Q: The target is an anti-sigma factor antagonist from Burkholderia: MTTCRCWRWNVCRVDRFTSVTGTLGETMLTEMSNSGDIKVIKVLPQRFDASVAPQIRDELVSLARQGVAKLVLDLQCVKFVDSSGLGAMVSGFKALGGKGDIVLCGVADGVKSMLQLTRMDRVFAVVPDTDAACAHLQA

The starting nanobody, numbered sequentially along its chain, is: EVQLVESGGGLVQPGRSLTLSCAASGSTFSTYFMGWYRQAPGKQRELVAAILFDFTRYADSVKGRFTISRDNAKNSIYLQMNSLRPEDTALYYCARFDFSRGYFDYWGQGTQVTVSS

Here is the predicted structure of the unmutated complex.
Amino acid sequence: MTTCRCWRWNVCRVDRFTSVTGTLGETMLTEMSNSGDIKVIKVLPQRFDASVAPQIRDELVSLARQGVAKLVLDLQCVKFVDSSGLGAMVSGFKALGGKGDIVLCGVADGVKSMLQLTRMDRVFAVVPDTDAACAHLQA
Amino acid sequence: EVQLVESGGGLVQPGRSLTLSCAASGSTFSTYFMGWYRQAPGKQRELVAAILFDFTRYADSVKGRFTISRDNAKNSIYLQMNSLRPEDTALYYCARFDFSRGYFDYWGQGTQVTVSS
Repeated sequence: MTTCRCWRWNVCRVDRFTSVTGTLGETMLTEMSNSGDIKVIKVLPQRFDASVAPQIRDELVSLARQGVAKLVLDLQCVKFVDSSGLGAMVSGFKALGGKGDIVLCGVADGVKSMLQLTRMDRVFAVVPDTDAACAHLQA
Repeated sequence: EVQLVESGGGLVQPGRSLTLSCAASGSTFSTYFMGWYRQAPGKQRELVAAILFDFTRYADSVKGRFTISRDNAKNSIYLQMNSLRPEDTALYYCARFDFSRGYFDYWGQGTQVTVSS
């Protein structure tokens, strides 16, 4: 069964019973695009946990170190975030060094509740979709 | 079986310092979101400081005066409170957030801090 309703049909995985075609030693965990000077990063795994967090962290930190200051994390495929996933997001935020921002969109209710309870919604603005996220970052 | 035990509270004069400790019984707090909360009489409980791995956050009212830290070997977190003000008077709690359950699953009993002449 197709598991994630994504507007970008080629980035969401079918359910885990279908074929897996990943190349040995390489796993695509994010899909990136640009909207002007804004980098849009779609997190593809449904579980943003310890199994994927180190690689995603390194991608976010690398972008920050390359001078990307405006980031959108699109979490529409993500159903669950644990401490490792949140840690990855905050590592990216810290790498910006106060010179940029990370905006979250497509956030499922359970993830939004976690962000509210941990007060991380004060660190990361949460907006409905990528258009709203880009508008937020252009202010 | 997890227990959080706060200590280090007391009565101090304005401008002085205190260090609060929160010892967790059991293991693995190093992967948890941990926070210090406080509740003053007649007020709602508020987050004072939080730590997740090396990331720390502070309420605006304590920023620059309070420092949260963690000692994984002692399974403990600390709150260094400098330049104390009467407004810091409260019952201080430590708490642990369980991401798999989606709520704070353990709270300490609290330690009283009173800042008064």

A: All structures and binding outcomes here come from a model, not from measurement.

Q: The first candidate makes the nanobody edits Thr31Tyr, Phe53Leu, Phe55Val and Arg57Met. Thr31 and Phe53 meet target Ser83, Phe55 lies against target Val90, Lys94, Met120 and Val123, and Arg57 hydrogen-bonds to the backbone of target Arg119. What happens?

A: It is a far poorer predicted binder, with no reliable placement, so the start remains the baseline. Shrinking two CDR2 rings may cost hydrophobic packing, but no edit is tested separately.

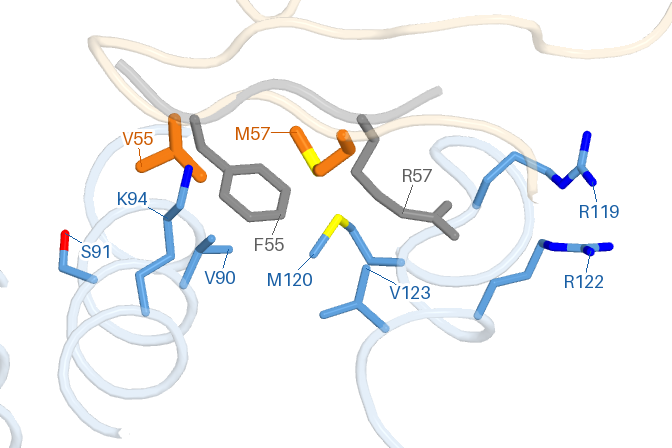
Phe55Val and Arg57Met near target Val90, Arg119 and Met120, with old side chains gray, new ones orange and target residues blue. Each close-up shows one of several predicted models, with close polar atoms joined by dashes; the text follows the consensus of the predictions, so the two can differ.

Q: What about Tyr103Ala and Phe104Trp in CDR3, where both residues only graze target Leu117?

A: The pair is predicted to stabilize the complex and becomes the baseline. Trp104 hydrogen-bonds to the backbone of target Leu117 and touches Thr118, while Ala103 stays marginal. Elsewhere, binder Phe33 gains target Leu86, binder Phe99 gains target Phe80, and binder Asp54 loses a backbone bond to target Lys94. Tryptophan's ring NH, which phenylalanine lacks, may help, though either edit could contribute.

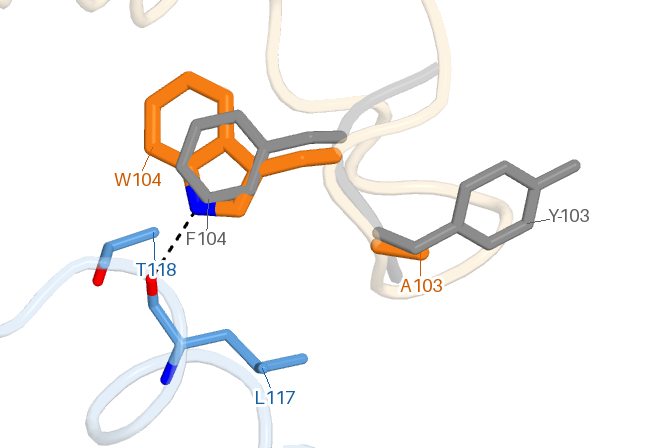
Phe104Trp and Tyr103Ala beside target Leu117 and Thr118.

Q: Next come Phe33Leu, Leu52Asp, Phe97Trp and Ser100Thr. Phe33 and Leu52 share target Leu86, Phe97 covers target Met114, Leu117 and Thr118, and Ser100 brushes target Phe80.

A: This candidate is far inferior by the score, and its position is uncertain. Putting a charged aspartate against a leucine is one plausible cost.

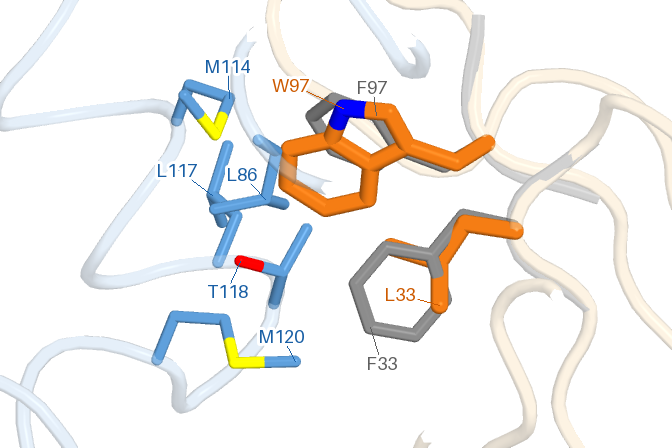
Phe97Trp and Phe33Leu, overlaid on the earlier pose, near target Leu86, Met114 and Thr118.

Q: And Gly102Asn alone? This CDR3 glycine hardly reaches target Leu117.

A: It gives a better predicted binder and is carried forward. Asn102 hydrogen-bonds to the backbone of target Gly110 and rests against Met114. A short amide seems to suit this helix, adding a polar contact where glycine has no side chain to offer.

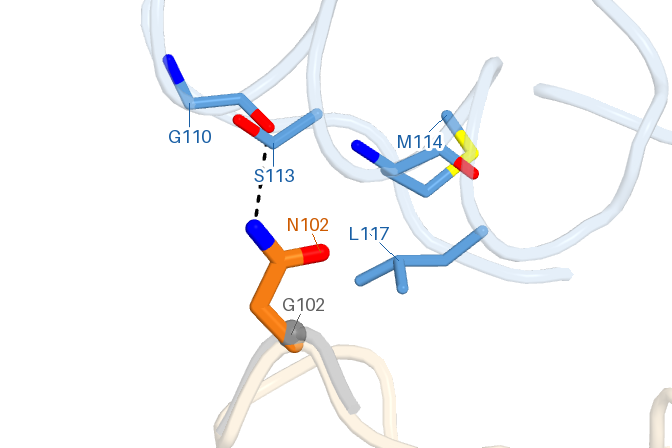
Gly102Asn with target Gly110, Ser113, Met114 and Leu117.

Q: How about Phe53Asn, Phe97Leu, Asn102Trp and Trp104Tyr? The phenylalanines touch target Gly87 and the Met114 helix, respectively, and the other two bond to the target's backbone.

A: Together they are predicted to destabilize the complex greatly and are dropped. No dependable arrangement emerges, perhaps because ring packing and two hydrogen bonds are disturbed at once.

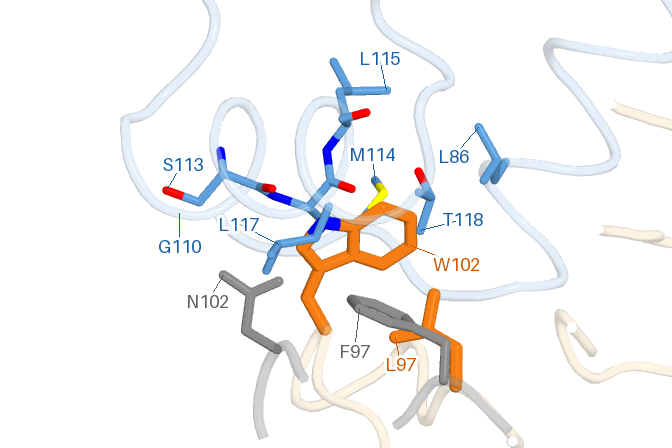
Asn102Trp and Phe97Leu, superimposed on the earlier pose, near target Gly110, Met114 and Leu117.

Q: Another candidate has Thr31Asn, Phe33Tyr, Phe99Ile and Asn102Gly. On the target, the old residues meet, in order, Ser83; Leu86, Thr118 and Met120; Phe80, Asp82, Ser83, Leu86 and Met114; and Gly110 and Met114.

A: By the score it is far inferior, and its contacts cannot be trusted. It gives up the helpful asparagine, and isoleucine probably cannot span the surface that Phe99 covers.

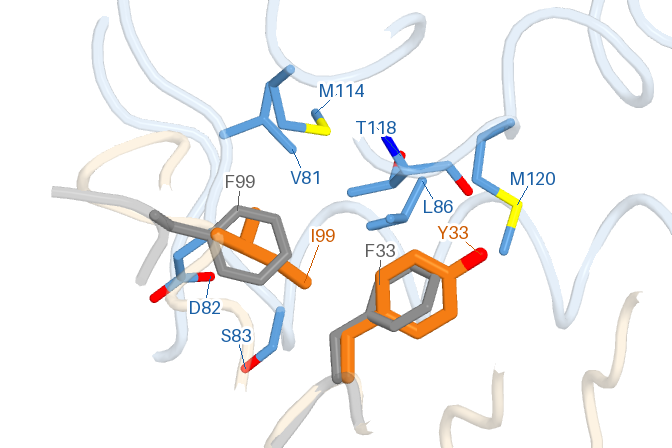
Phe99Ile and Phe33Tyr, placed on the earlier pose, near target Asp82, Leu86 and Met120.

Q: What of Thr31Ser and Phe33Met in CDR1? Thr31 has a backbone hydrogen bond with target Ser83, and Phe33 touches target Leu86, Thr118 and Met120.

A: The result is a much poorer predicted binder, so the baseline stands. The model cannot place it with confidence, leaving no contacts to explain such a drop from mild edits.

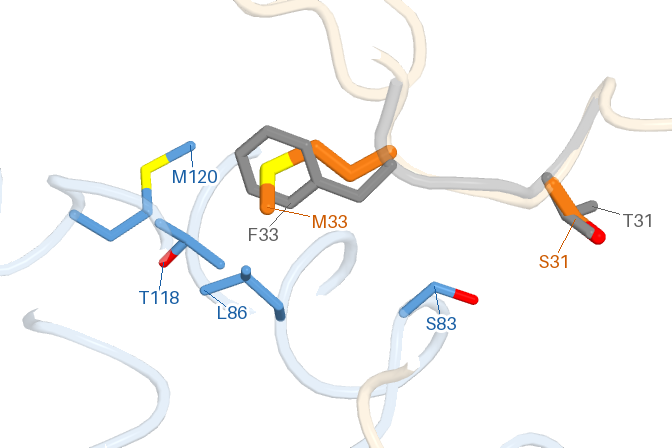
Phe33Met and Thr31Ser, overlaid on the earlier pose, with target Ser83, Leu86, Thr118 and Met120.

Q: In the current baseline, Arg57 of CDR2 just rests against target Val123. What does Arg57Ile do?

A: It is superior by the score and joins the baseline. Ile57 lies against target Arg119 instead. Removing a positive charge near target Arg119 and Arg122 may ease repulsion, while isoleucine can pack along an arginine's nonpolar stem.

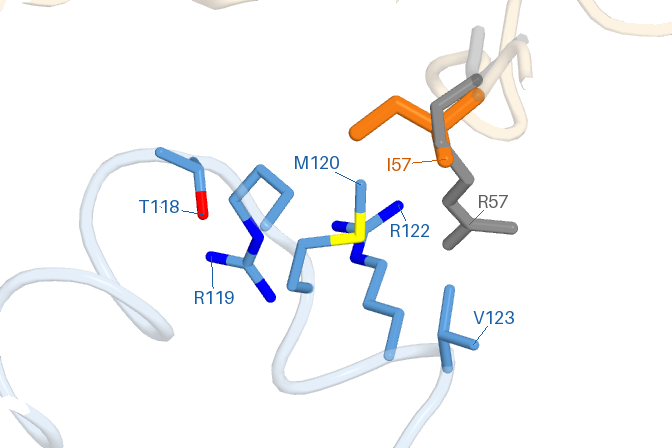
Arg57Ile among target Arg119, Met120, Arg122 and Val123.

Q: And Asn102Trp by itself, replacing the amide that meets target Gly110 and Met114?

A: This edit is predicted to destabilize the complex severely. Trp102 touches target Phe80, Gly110, Val111 and Met114 and bonds to the backbone of Val81. However, the Gly110 hydrogen bond disappears, and binder Phe99 loses target Phe80. The bulky ring may compete with Phe99, so broader contact need not mean a better fit.

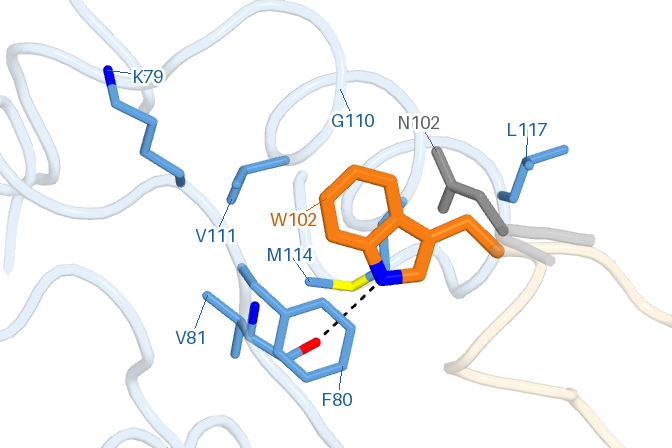
Asn102Trp with target Phe80, Val81, Gly110 and Met114.

Q: What about Thr31Leu and Phe55Trp? Thr31 bonds to target Ser83, and Phe55 sits among target Val90, Lys94, Met120 and Val123.

A: That makes a poorer predicted binder, and neither edit is kept. Leu31 preserves the backbone bond, and Trp55 adds target Phe93 to the existing partners. The contacts do not explain the loss, though the larger ring may fit less comfortably.

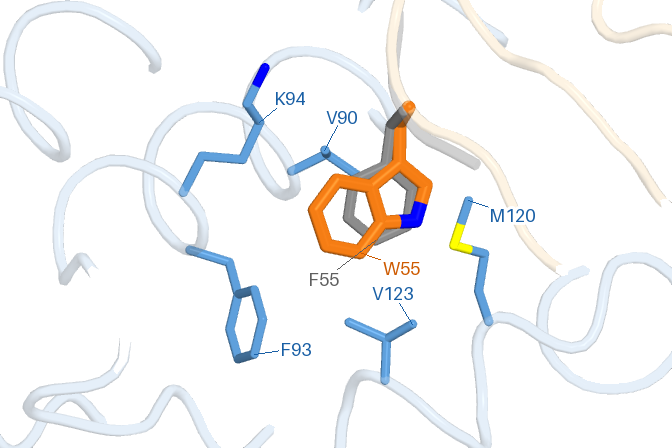
Phe55Trp amid target Val90, Phe93, Lys94, Met120 and Val123.

Q: How does Phe33Met fare alone, replacing the ring on target Leu86, Thr118 and Met120?

A: It is about level by the score, and the baseline keeps Phe33. Met33 retains only target Thr118, suggesting that the ring's other contacts are dispensable in this setting.

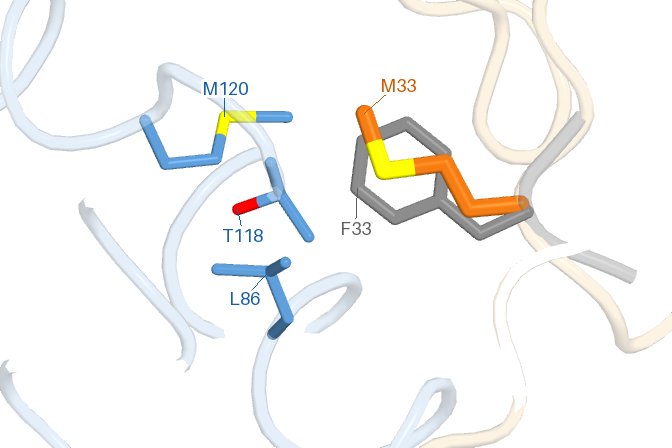
Phe33Met beside target Leu86, Thr118 and Met120.

Q: Next are Thr31Ile, Leu52Gly, Phe53Val and Phe55Met. The first three positions line target Ser83, Leu86 and Gly87, and Phe55 covers the patch around target Val90.

A: The candidate is far inferior by the score, with no clear binding geometry. Trimming three CDR2 side chains probably strips away much of the surface facing that target helix.

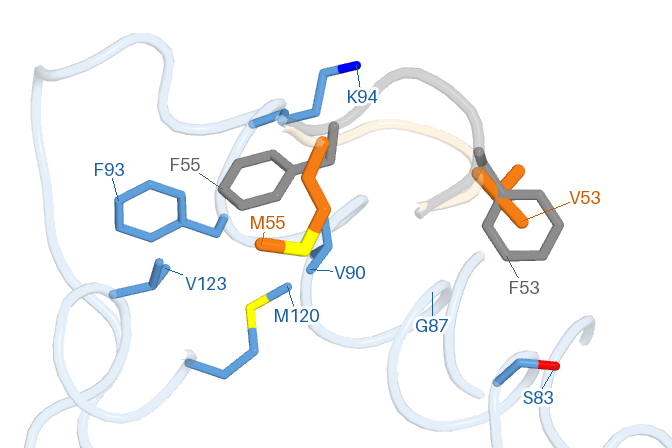
Phe55Met and Phe53Val, superimposed on the earlier pose, near target Gly87, Val90 and Met120.

Q: What about larger residues, Leu52Trp and Phe97Trp? Leu52 contacts target Ser83 and Leu86, and Phe97 contacts target Met114, Leu117 and Thr118.

A: They are predicted to destabilize the complex strongly, and no trustworthy placement results. One or both sites may lack room for tryptophan.

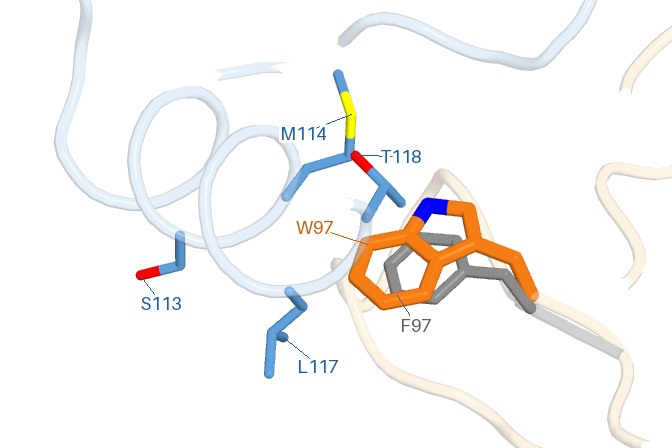
Phe97Trp, placed on the earlier pose, with target Met114, Leu117 and Thr118.

Q: Thr31Ser and Phe33Met return, now alongside Ile57. The old residues still meet target Ser83, Leu86, Thr118 and Met120. What is the result?

A: This time predicted binding is essentially unchanged, and the baseline stays. Ser31 keeps the backbone bond, and Met33 touches target Thr118 and Met120. Only Arg57Ile separates this candidate from the earlier one with this pair, so tolerance appears to depend on the rest of the interface.

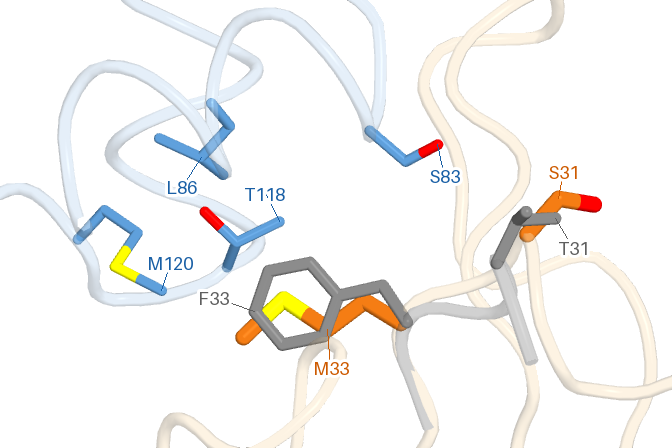
Phe33Met and Thr31Ser near target Ser83, Leu86, Thr118 and Met120.

Q: And Phe33Asp with Phe99Val? Both rings touch target Leu86, with Phe33 also reaching target Met120 and Phe99 target Phe80 and Met114.

A: It is a far poorer predicted binder whose orientation is unresolved. A charge on a hydrophobic patch and a much smaller residue at 99 are both likely liabilities.

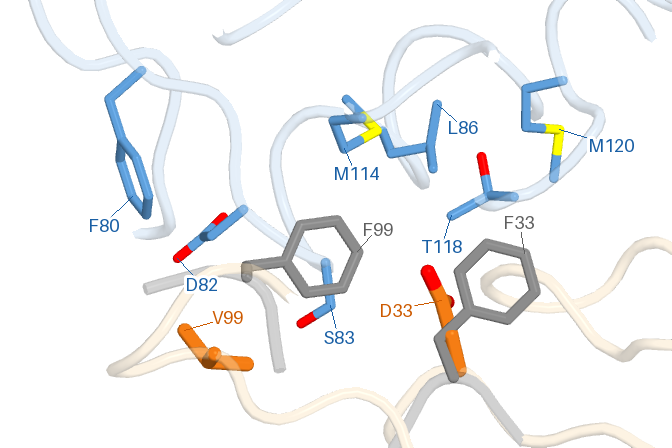
Phe99Val and Phe33Asp, overlaid on the earlier pose, near target Phe80, Leu86 and Met120.

Q: What about Tyr32Ala, Phe33Met, Ser100Tyr and Asp105Ala? Tyr32 and Asp105 have no lasting target contact, Phe33 covers target Leu86, Thr118 and Met120, and Ser100 skims target Phe80.

A: The set is predicted to stabilize the complex and becomes the baseline. Tyr100 packs against target Phe80, Met33 touches target Thr118, and neither alanine engages the target steadily. Since Phe33Met alone is neutral, the new aromatic contact is a plausible cause, although the alanines could act indirectly.

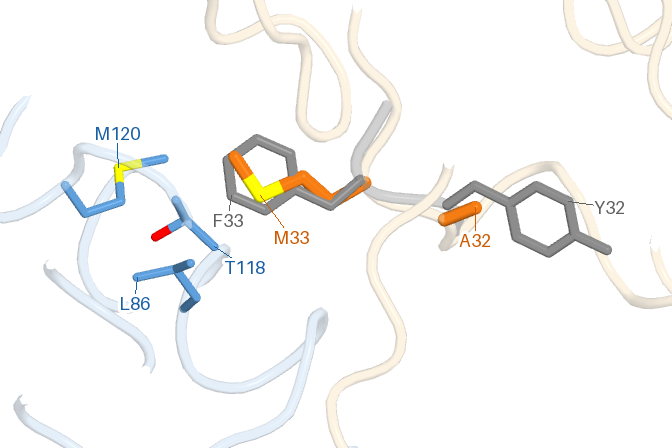
Phe33Met and Tyr32Ala with target Leu86, Thr118 and Met120.

Q: How do Phe99Glu and Asn102Asp fare? Phe99 spans target Phe80, Asp82, Ser83, Leu86 and Met114, and Asn102 bonds to target Gly110.

A: They are far inferior by the score and yield no credible placement. Glutamate probably sacrifices packing while bringing negative charge near target Asp82, and aspartate lacks asparagine's hydrogen-bond donor.

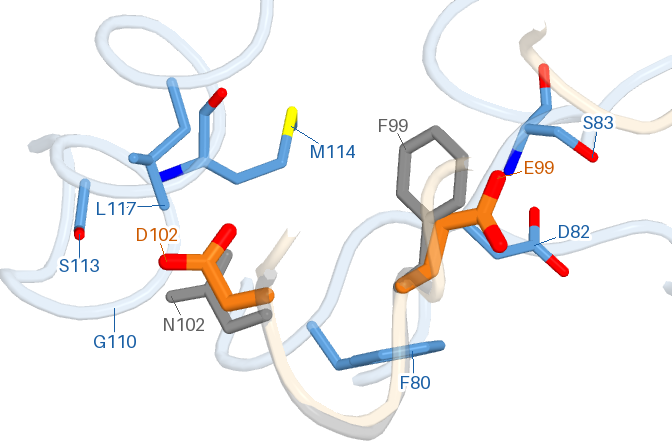
Phe99Glu and Asn102Asp, superimposed on the earlier pose, near target Phe80, Asp82 and Gly110.

Q: Which design is best overall?

A: It carries Tyr32Ala, Phe33Met, Arg57Ile, Ser100Tyr, Gly102Asn, Tyr103Ala, Phe104Trp and Asp105Ala. It is a far better predicted binder than the start, with a confidently modelled interface.

Its sequence is: EVQLVESGGGLVQPGRSLTLSCAASGSTFSTAMMGWYRQAPGKQRELVAAILFDFTIYADSVKGRFTISRDNAKNSIYLQMNSLRPEDTALYYCARFDFYRNAWAYWGQGTQVTVSS

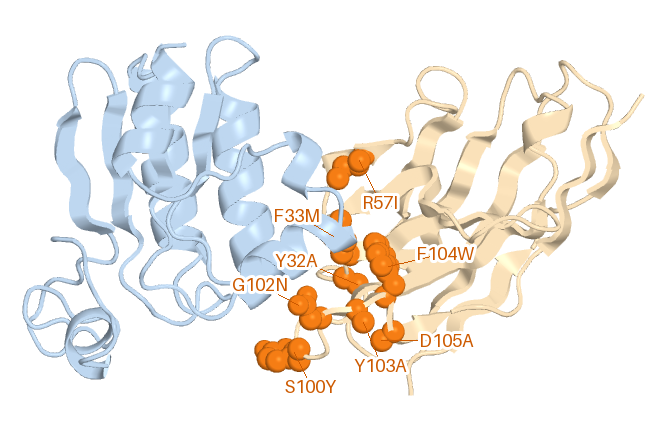
The final complex, with the target pale blue, the binder pale orange and side chains that differ from the start as orange spheres.

Q: What does this target want from a binder?

A: The predictions favor hydrophobic cover over its helices. Binder Leu52 and Phe53 line target Ser83, Leu86 and Gly87, while binder Phe55 sits on target Val90, Lys94, Met120 and Val123. Binder Phe97 covers target Met114, Leu117 and Thr118, and binder Phe99 bridges target Phe80, Leu86 and Met114. These positions change only in groups, so their individual importance is inferred.

The clearest single gains are a small neutral amide at 102, bonding to target Gly110, and isoleucine at 57, beside target Arg119. Tyr100 on target Phe80 and Trp104 bonding to target Leu117 belong to favored combinations. In the final model, binder Asp54 and Asp60 also form salt bridges with target Lys94 and Arg122, respectively. Once Ile57 is present, binder position 33 accepts methionine, with or without serine at 31.

The predictions disfavor tryptophan at 102, along with combinations that shrink the central hydrophobic residues, put acids at 33, 52 or 99, or introduce tryptophan at 52, 55 or 97.